The target is the ribosome-associated translation inhibitor RaiA from a Verrucomicrobiota bacterium.

Target sequence: MKIQFRIRGLNASASLRAWLEQQLERLQSLIPVTTAEVVLEQQRDNAPAFRAHVHLAVPGPDIHAAARDHTLEAAWLKVAKNLRQQIERRKTRQQLRHKGHRQHPLTTSRWSGTPVAARV

Starting antibody Fv, numbered sequentially along each chain: VH: QVQLLESGGKLVKPGGSLRLSCAASGFTFKKEYMIWIRQAPGKGLEWISYIGRSGSTTIYADSLMGRFTISRDNAKNSLYLQMNSLRTEDTAVYYCARHGLPPGGPFPPATIISHWGQGTLVTVSS VL: DIVMTQSPLSLPVTPGEPASISCRSSQSLVNVFFGDLFEWYLQKPGQSPQLLIYLVSKRYSGVPDRFSGSGSGTDFTLKISRVEAEDAGVYYCMQGFGSTETFGGGTKVEIK

Predicted complex (target, then binder):
């Protein structure tokens, strides 16, 4: 996963960058991500002043989330929650389609291997 | 254990160029953030550059004025510093360092400069 | 840039006595999420620097408990309860709050 930060009007400490990259890697464990573009900014004319915006390049439609808050970390946490929810909805739909298409009641009964409890 | 070994420091004339290398071992290099720090003779420590895990995020001290480029090759476990338009004030011992997370550290984890190489001396003089 | 100012610049110490080093930052180092992003490093004669303390007061692995850090915001202190000969060297504070990191000018501890 390639990560691109665009940071405006604020300090993004090494600790913050490391933590954000770890959060993005957790998202990649849920869905393949090729590129993550992260915009972080402080806009002093706005309330709340901190904005985070993430764009994930993934198979199929790309995923976007944005949020504002009174701290950058809080804005990020809102974005991360939204991204996780989008990913999980996509995965749940995909898993239900696969289970529905791959299992047939008669086929599974033939594979059970139930021991013969015959006492003769 | 963790080892960082800088090389490439030598005497260069002002205006010249030089590429420093840092060979890393004893840890998963591609998962770590790396930095260069320098120390002029008899002077203090100066952080000069940072590179993220993939190499796509780089940050430089303003004092470098765009003259240096940090890079990494994760397949070779190597960190690099390309230095151009060298000046006498660039004379220093150059350290590569692992900018990692403390083992078993607090949550959320704050980064530290955990391991330093032995340094390589760059001398810029006529 | 965040300026880190250390005092004293030189500190002669008798073995077995306490030592105290101060560092002041030009702005608060408090991050509401991570805490105070402040560290102490030691460079012994002829050696590369080594980490002593991070997040103001947390000792790095292998650092003896005679080293302690304290402070908050802009004012920080490193104390050595009983100085040993091996503690000689230059001590640097460092801030990790900004996008760029800066070191203090150093405090040279000499054993007398």
């Amino acid at each position: 996963m390639k990560i691109q930060f665009r940071i405006r009007g604020l300090n993004a400490s090494a600790s913050l960058r490391a933590w954000l990259e770890q959060q993005l890697e957790r998202l990649q464990s849920l869905i393949p991500v090729t590129t993550a573009e992260v915009v972080l900014e402080q806009q002093r004319d706005n309330a709340p002043a901190f904005r985070a915006h993430v764009h994930l390049a993934v198979p199929g439609p790309d995923i976007h989330a944005a949020a504002r808050d009174h701290t950058l970390e809080a804005a990020w946490l809102k974005v991360a929650k939204n991204l996780r929810q989008q990913i999980e909805r996509r995965k749940t739909r995909q898993q239900l389609r696969h289970k529905g298409h791959r299992q047939h009641p008669l086929t599974t009964s033939r594979w059970s291997g139930t021991p013969v409890a015959a006492r003769v | 254990q963790v080892q960082l070994l800088e090389s490439g420091g030598k005497l260069v004339k002002p205006g010249g160029s030089l590429r420093l290398s840092c060979a890393a071992s004893g840890f998963t290099f591609k998962k770590e953030y790396m930095i260069w720090i320098r120390q002029a003779p008899g002077k203090g420590l100066e952080w000069i550059s940072y590179i993220g895990r993939s190499g796509s995020t780089t940050i430089y001290a303003d004092s470098l004025m765009g003259r240096f480029t940090i890079s990494r090759d994760n397949a070779k476990n190597s960190l690099y510093l390309q230095m151009n338009s060298l000046r006498t004030e660039d004379t220093a011992v150059y350290y590569c360092a692992r900018h990692g997370l403390p083992p078993g550290g607090p949550f959320p984890p704050a980064t530290i400069i955990s391991h330093w190489g032995q340094g390589t001396l760059v001398t810029v003089s006529s | 840039d965040i300026v880190m100012t250390q005092s004293p610049l030189s500190l002669p110490v008798t073995p077995g006595e306490p030592a105290s080093i101060s560092c002041r930052s030009s702005q608060s180092l408090v991050n509401v999420f991570f805490g105070d992003l402040f560290e102490w490093y030691l460079q012994k004669p002829g050696q590369s620097p080594q980490l002593l303390i991070y997040l103001v007061s947390k000792r790095y692995s292998g650092v003896p408990d005679r080293f302690s850090g304290s402070g908050s915001g802009t004012d920080f202190t490193l104390k050595i309860s009983r100085v040993e000969a091996e503690d000689a060297g230059v001590y640097y504070c460092m801030q990790g709050f900004g996008s760029t990191e800066t070191f203090g000018g150093g405090t040279k501890v000499e054993i007398k």

All structures and binding effects described here are predicted by computation, and none has been measured.

Trial 1 makes heavy-chain T111A and light-chain F97V in the starting design, the first reference. The threonine packs against target Ser15 and hydrogen-bonds to it through both backbone and side chain, while the phenylalanine grazes target Asn11 and Ser13. Predicted binding is reduced. The alanine keeps the backbone bond and rests on target Ala14 and Ser15, and the valine meets target Asn11. Losing the threonine's hydroxyl bond may be the cost.

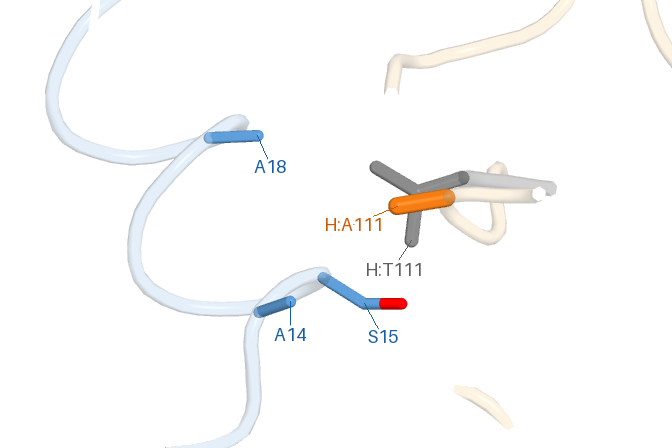
Heavy-chain T111A beside target Ala14, Ser15 and Ala18, with the old side chain gray, the new one orange and target residues blue. Dashes in these pictures mark polar contacts in a single prediction; the text counts only contacts that most of the models share.

Trial 2 pairs light-chain N31D and S99E. The asparagine hydrogen-bonds to target Glu73, and the serine to the backbone of target Ala12. This design is a better predicted binder and becomes the reference. Both bonds disappear: the aspartate has no stable partner, and the glutamate only brushes target Ala12 and Arg17. Light-chain Phe97 now packs against target Asn11. Attraction between the glutamate and target Arg17 may help, but the contacts do not clearly explain the gain.

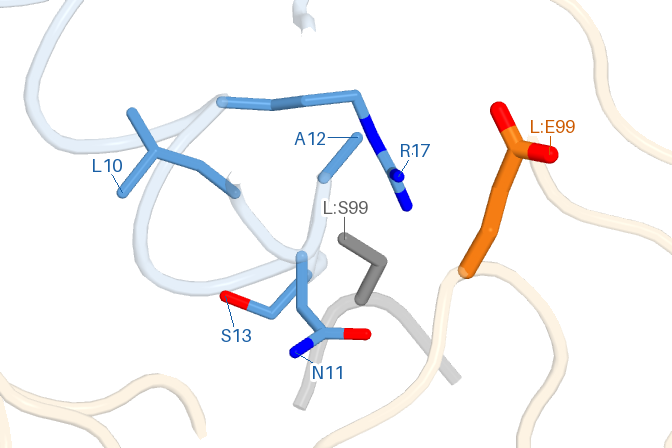
Light-chain S99E near target Asn11, Ala12 and Arg17.

Trial 3 combines heavy-chain T111A with light-chain F34L. The threonine bonds to target Ser15, and the phenylalanine covers Ser15, Leu16 and Trp19 on the target helix. The result is a predicted loss. The alanine again lacks the side-chain bond, and the leucine misses target Trp19, although heavy-chain Pro109 picks up that contact. Either edit could be responsible.

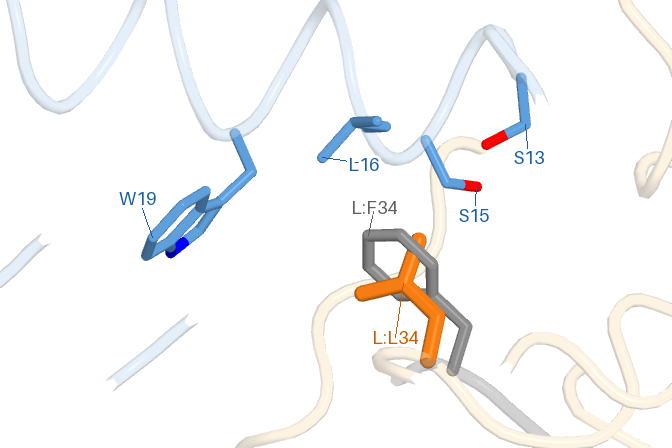
Light-chain F34L with target Ser15, Leu16 and Trp19.

Trial 4 introduces heavy-chain Y50H and light-chain F34Y. The original tyrosine lightly contacts target Ala14 and Arg17, and the phenylalanine lies on target Ser15, Leu16 and Trp19. Predicted binding is greatly reduced. The histidine keeps the same faint contacts. The new tyrosine bonds to the backbone of target Ser15 but leaves Leu16 and Trp19, possibly a poor exchange for nonpolar packing.

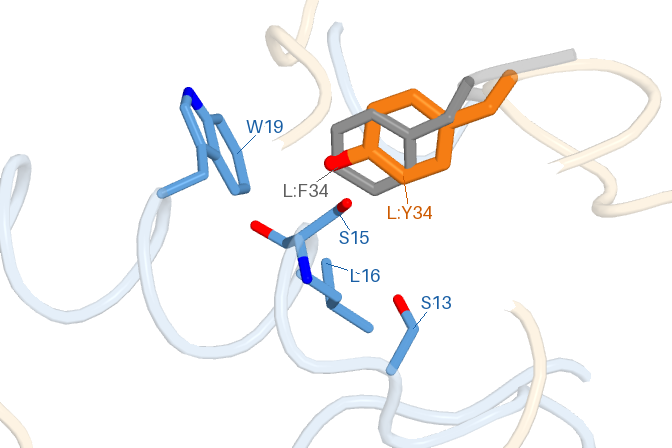
Light-chain F34Y beside target Ser15, Leu16 and Trp19.

Trial 5 makes light-chain F34L and G96R. The phenylalanine spans target Ser15, Leu16 and Trp19, while the glycine just reaches target Ser13. The variant is a poorer predicted binder. The leucine retains only target Ser15, and the arginine skims target Ser13 and Ala14, apparently adding bulk and charge without a partner.

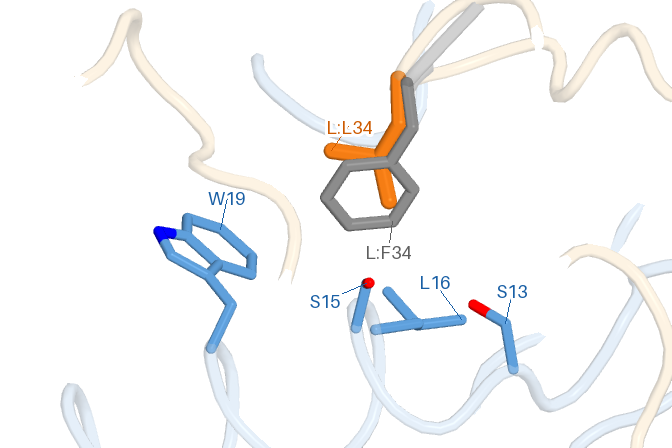
Light-chain F34L near target Ser13, Ser15, Leu16 and Trp19.

Trial 6 tries heavy-chain S56I and T111L. The serine contacts target Lys2 and bonds to the backbone of target Ile3, and the threonine bonds to target Ser15. Predicted binding is essentially unchanged, so the reference stays. Both side-chain bonds go, but the isoleucine still meets target Lys2, and the leucine keeps the backbone bond while covering target Ala14, Ser15 and Ala18. This wider packing may offset the missing hydroxyl in a way alanine cannot.

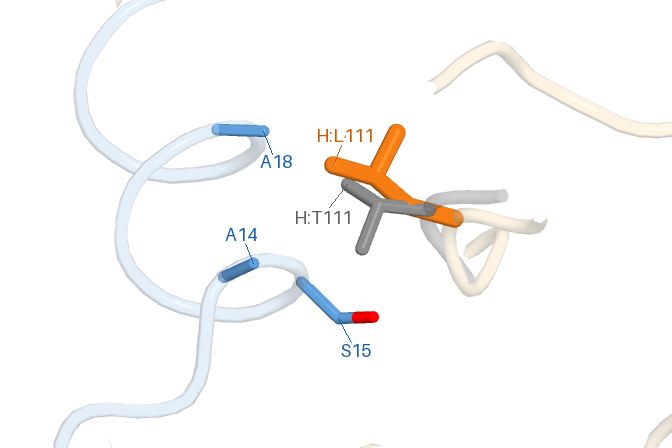
Heavy-chain T111L with target Ala14, Ser15 and Ala18.

Trial 7 joins light-chain F34L and L37N. Both original residues rest against target Ser15, and the phenylalanine also reaches target Leu16 and Trp19. A large predicted loss follows. The new leucine packs only against target Ser15, to which the asparagine hydrogen-bonds. A polar contact seems not to replace the nonpolar cover around this helix.

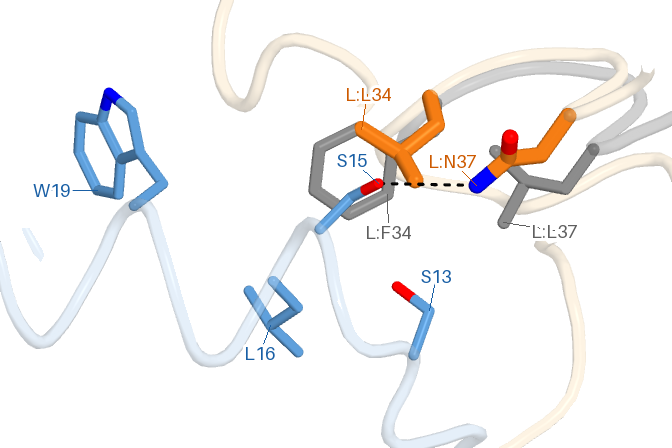
Light-chain F34L and L37N beside target Ser15, Leu16 and Trp19.

Trial 8 makes heavy-chain Y50Q and light-chain G98N. The tyrosine grazes target Ala14 and Arg17, and the glycine grazes target Ala12 and Ser13. Predicted binding is reduced. The glutamine faintly contacts target Ala14, as the asparagine does target Asn11, Ala12 and Ser13. These contacts explain little, though the ring or the flexible glycine may support loop shape.

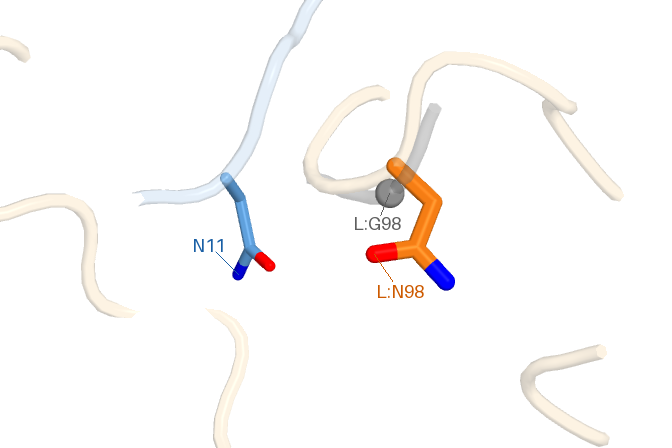
Light-chain G98N next to target Asn11.

Trial 9 pairs heavy-chain Y50T with light-chain F34W. The tyrosine sits at the edge of target Ala14 and Arg17, and the phenylalanine covers target Ser15, Leu16 and Trp19. This is a much poorer predicted binder. The threonine makes no lasting target contact, whereas the tryptophan keeps the phenylalanine's partners. Removing the heavy-chain ring or accommodating a larger light-chain one could be costly.

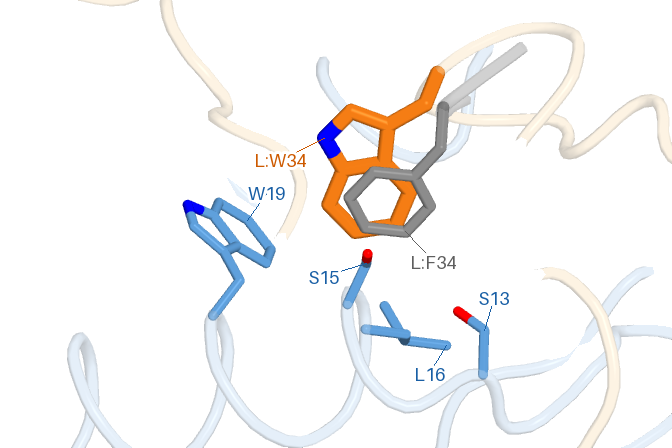
Light-chain F34W with target Ser15, Leu16 and Trp19.

Trial 10 introduces light-chain L37S and F97Y, where the leucine packs against target Ser15 and the phenylalanine against target Asn11. Predicted binding is sharply reduced. The serine loses steady contact with the target, while the tyrosine keeps its packing and adds a hydrogen bond to target Asn11. As in trial 7, a polar replacement for light-chain Leu37 is a plausible cause, though it is not tested alone.

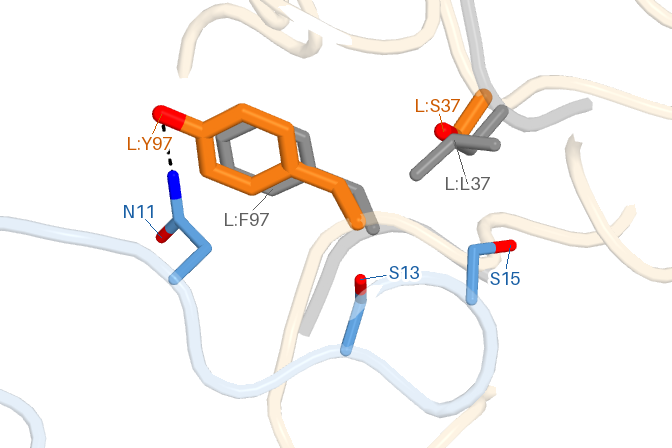
Light-chain F97Y and L37S near target Asn11, Ser13 and Ser15.

Trial 11 combines heavy-chain A110V with light-chain F97V. The alanine brushes target Ser15, and the phenylalanine lies against target Asn11. The pair gives a predicted gain and is carried into the reference. Each valine keeps its predecessor's contact. Light-chain Asp31 gains a hydrogen bond to target Asn11, while some heavy-chain packing against target Lys2 and Ser15 is lost. The loops may settle into a better fit. Since light-chain F97V also appears in the predicted loss of trial 1, the accompanying edits seem to matter.

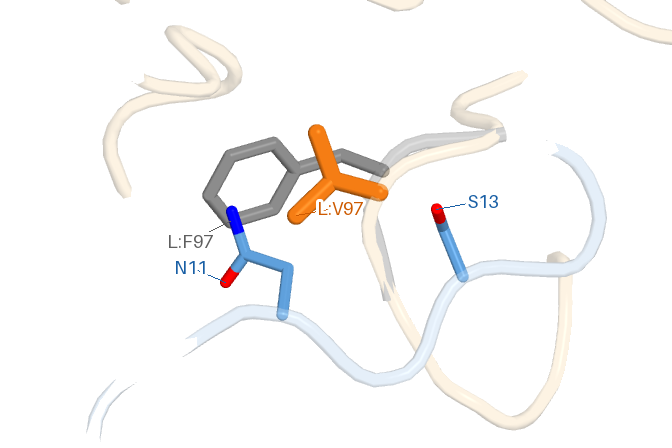
Light-chain F97V beside target Asn11 and Ser13.

Trial 12 makes heavy-chain Y33W and R53S. The tyrosine packs against target Ala18 and Glu21 and bonds to the latter, while the arginine leans on target Glu21 and forms a salt bridge with target Glu25. Predicted binding is improved, and both edits enter the reference. The tryptophan preserves the tyrosine's contacts and extends to target Arg17. The serine hydrogen-bonds to both glutamates, with a backbone bond to target Glu21 as well. A broader ring and close hydrogen bonds probably outweigh the salt bridge together.

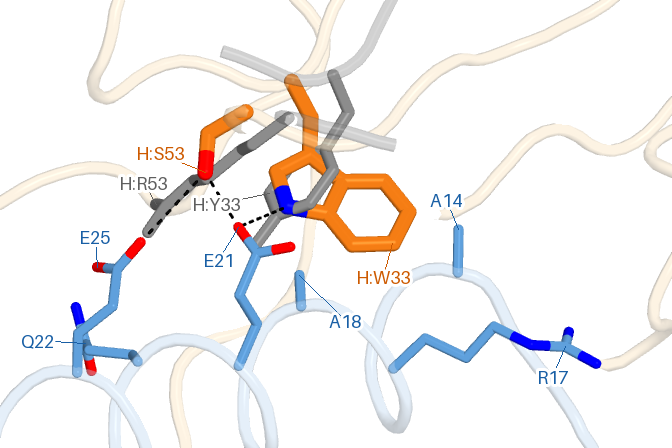
Heavy-chain Y33W and R53S with target Arg17, Ala18, Glu21 and Glu25.

Trial 13 tries heavy-chain T57Y and P108F. The threonine skims target Ile3, Phe5 and Arg17, and the proline has no consistent target contact. The predicted loss is large. The tyrosine packs against target Phe5 and Arg17 and bonds to the latter, and the phenylalanine reaches target Trp19, Leu72 and Glu73. However, heavy-chain Ile59, Pro109 and Thr111 each lose packing, suggesting that the new rings disturb an existing fit.

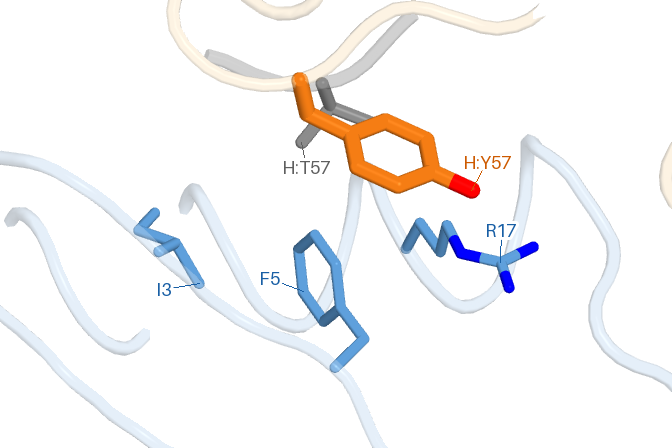
Heavy-chain T57Y near target Ile3, Phe5 and Arg17.

Trial 14 introduces light-chain F33E and V97K. The phenylalanine sits against target Trp19, Leu72 and Glu73, and the valine against target Asn11. The variant is a far poorer predicted binder. The glutamate retains only target Leu72, while the lysine still meets target Asn11. An acid probably suits this largely nonpolar patch badly, especially beside the like charge of target Glu73.

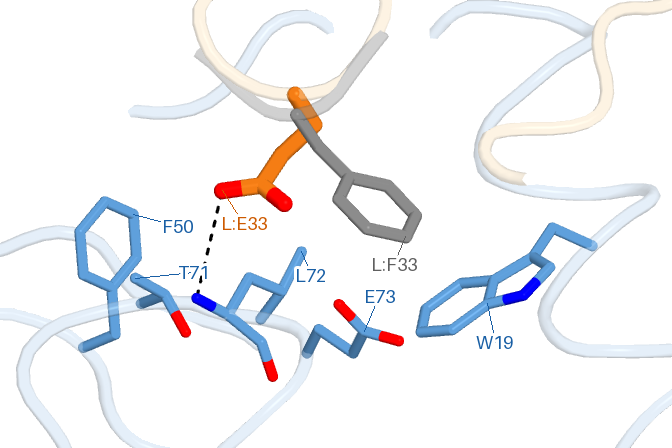
Light-chain F33E beside target Trp19, Phe50, Leu72 and Glu73.

Trial 15 pairs heavy-chain P108F with light-chain F34L. The proline has no steady target partner, and in this reference the phenylalanine covers target Ser15 and Leu16. Predicted binding is greatly reduced. The new phenylalanine meets target Trp19 and Glu73, but the leucine hardly reaches target Ser15, and heavy-chain Ser56, Leu101 and Thr111 lose packing. Thinner cover on the helix and loss of the proline's rigidity may both contribute.

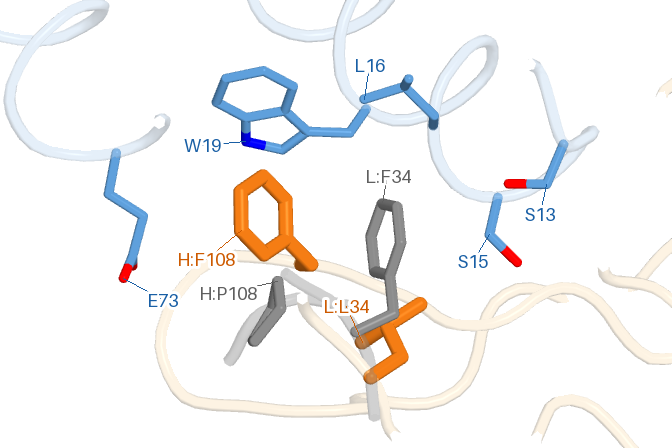
Light-chain F34L and heavy-chain P108F with target Ser15, Leu16, Trp19 and Glu73.

Trial 16 makes heavy-chain W33L and H99A. The tryptophan spans target Arg17, Ala18 and Glu21 and bonds to the glutamate, while the histidine grazes target Ala14. The result is a large predicted loss. The antibody cannot be placed reliably on the target, so the new contacts are unknown. Leucine lacks the tryptophan's broad face and hydrogen-bond donor, which may matter, as may removal of the histidine.

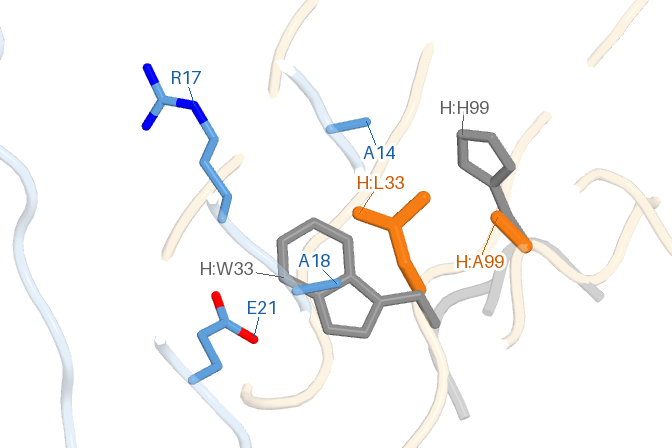
Heavy-chain W33L and H99A with target Ala14, Arg17, Ala18 and Glu21.

The best design is the reference from trial 12, a far better predicted binder than the start, with a confidently modelled interface. It carries heavy-chain Y33W, R53S and A110V and light-chain N31D, F97V and S99E.

Final sequence: VH: QVQLLESGGKLVKPGGSLRLSCAASGFTFKKEWMIWIRQAPGKGLEWISYIGSSGSTTIYADSLMGRFTISRDNAKNSLYLQMNSLRTEDTAVYYCARHGLPPGGPFPPVTIISHWGQGTLVTVSS VL: DIVMTQSPLSLPVTPGEPASISCRSSQSLVDVFFGDLFEWYLQKPGQSPQLLIYLVSKRYSGVPDRFSGSGSGTDFTLKISRVEAEDAGVYYCMQGVGETETFGGGTKVEIK

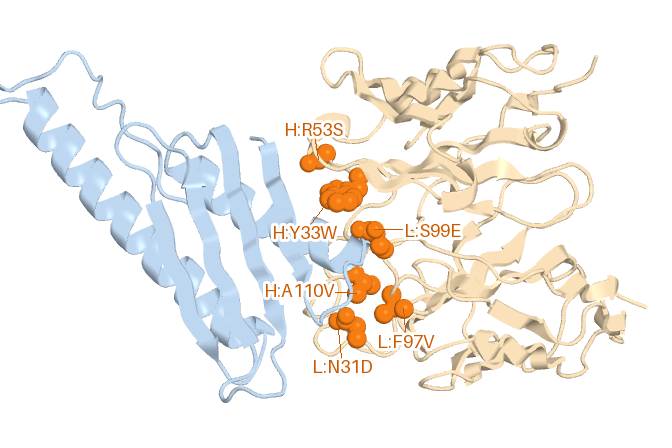
The whole final complex, with the target pale blue, the binder pale orange and side chains that differ from the start as orange spheres.

The predictions favor a binder that covers the target helix from Ala14 to Glu25, although paired edits leave each single-position preference an inference. On the heavy chain, they favor a broad aromatic, Trp33, over target Arg17, Ala18 and Glu21, and a small hydrogen-bonding residue, Ser53, beside target Glu21 and Glu25. Heavy-chain Thr111 bonds to target Ser15, and a leucine with wider packing appears tolerable there.

On the light chain, the predictions favor nonpolar side chains: Phe33 against target Trp19, Leu72 and Glu73, Phe34 against target Ser15 and Leu16, and Leu37 nearby. Acidic residues suit positions with polar partners, as light-chain Asp31 ends up bonded to target Asn11 and light-chain Glu99 in a salt bridge with target Arg17. Compact valines at heavy-chain 110 and light-chain 97 are favored together.

The predictions argue against replacing light-chain Phe34 or heavy-chain Tyr50, making light-chain Leu37 polar, charging light-chain 33 and 97 together, or shrinking heavy-chain Trp33 or Thr111. They also disfavor the designs with added aromatic rings at heavy-chain 57 or 108, where new contacts come with the loss of established packing.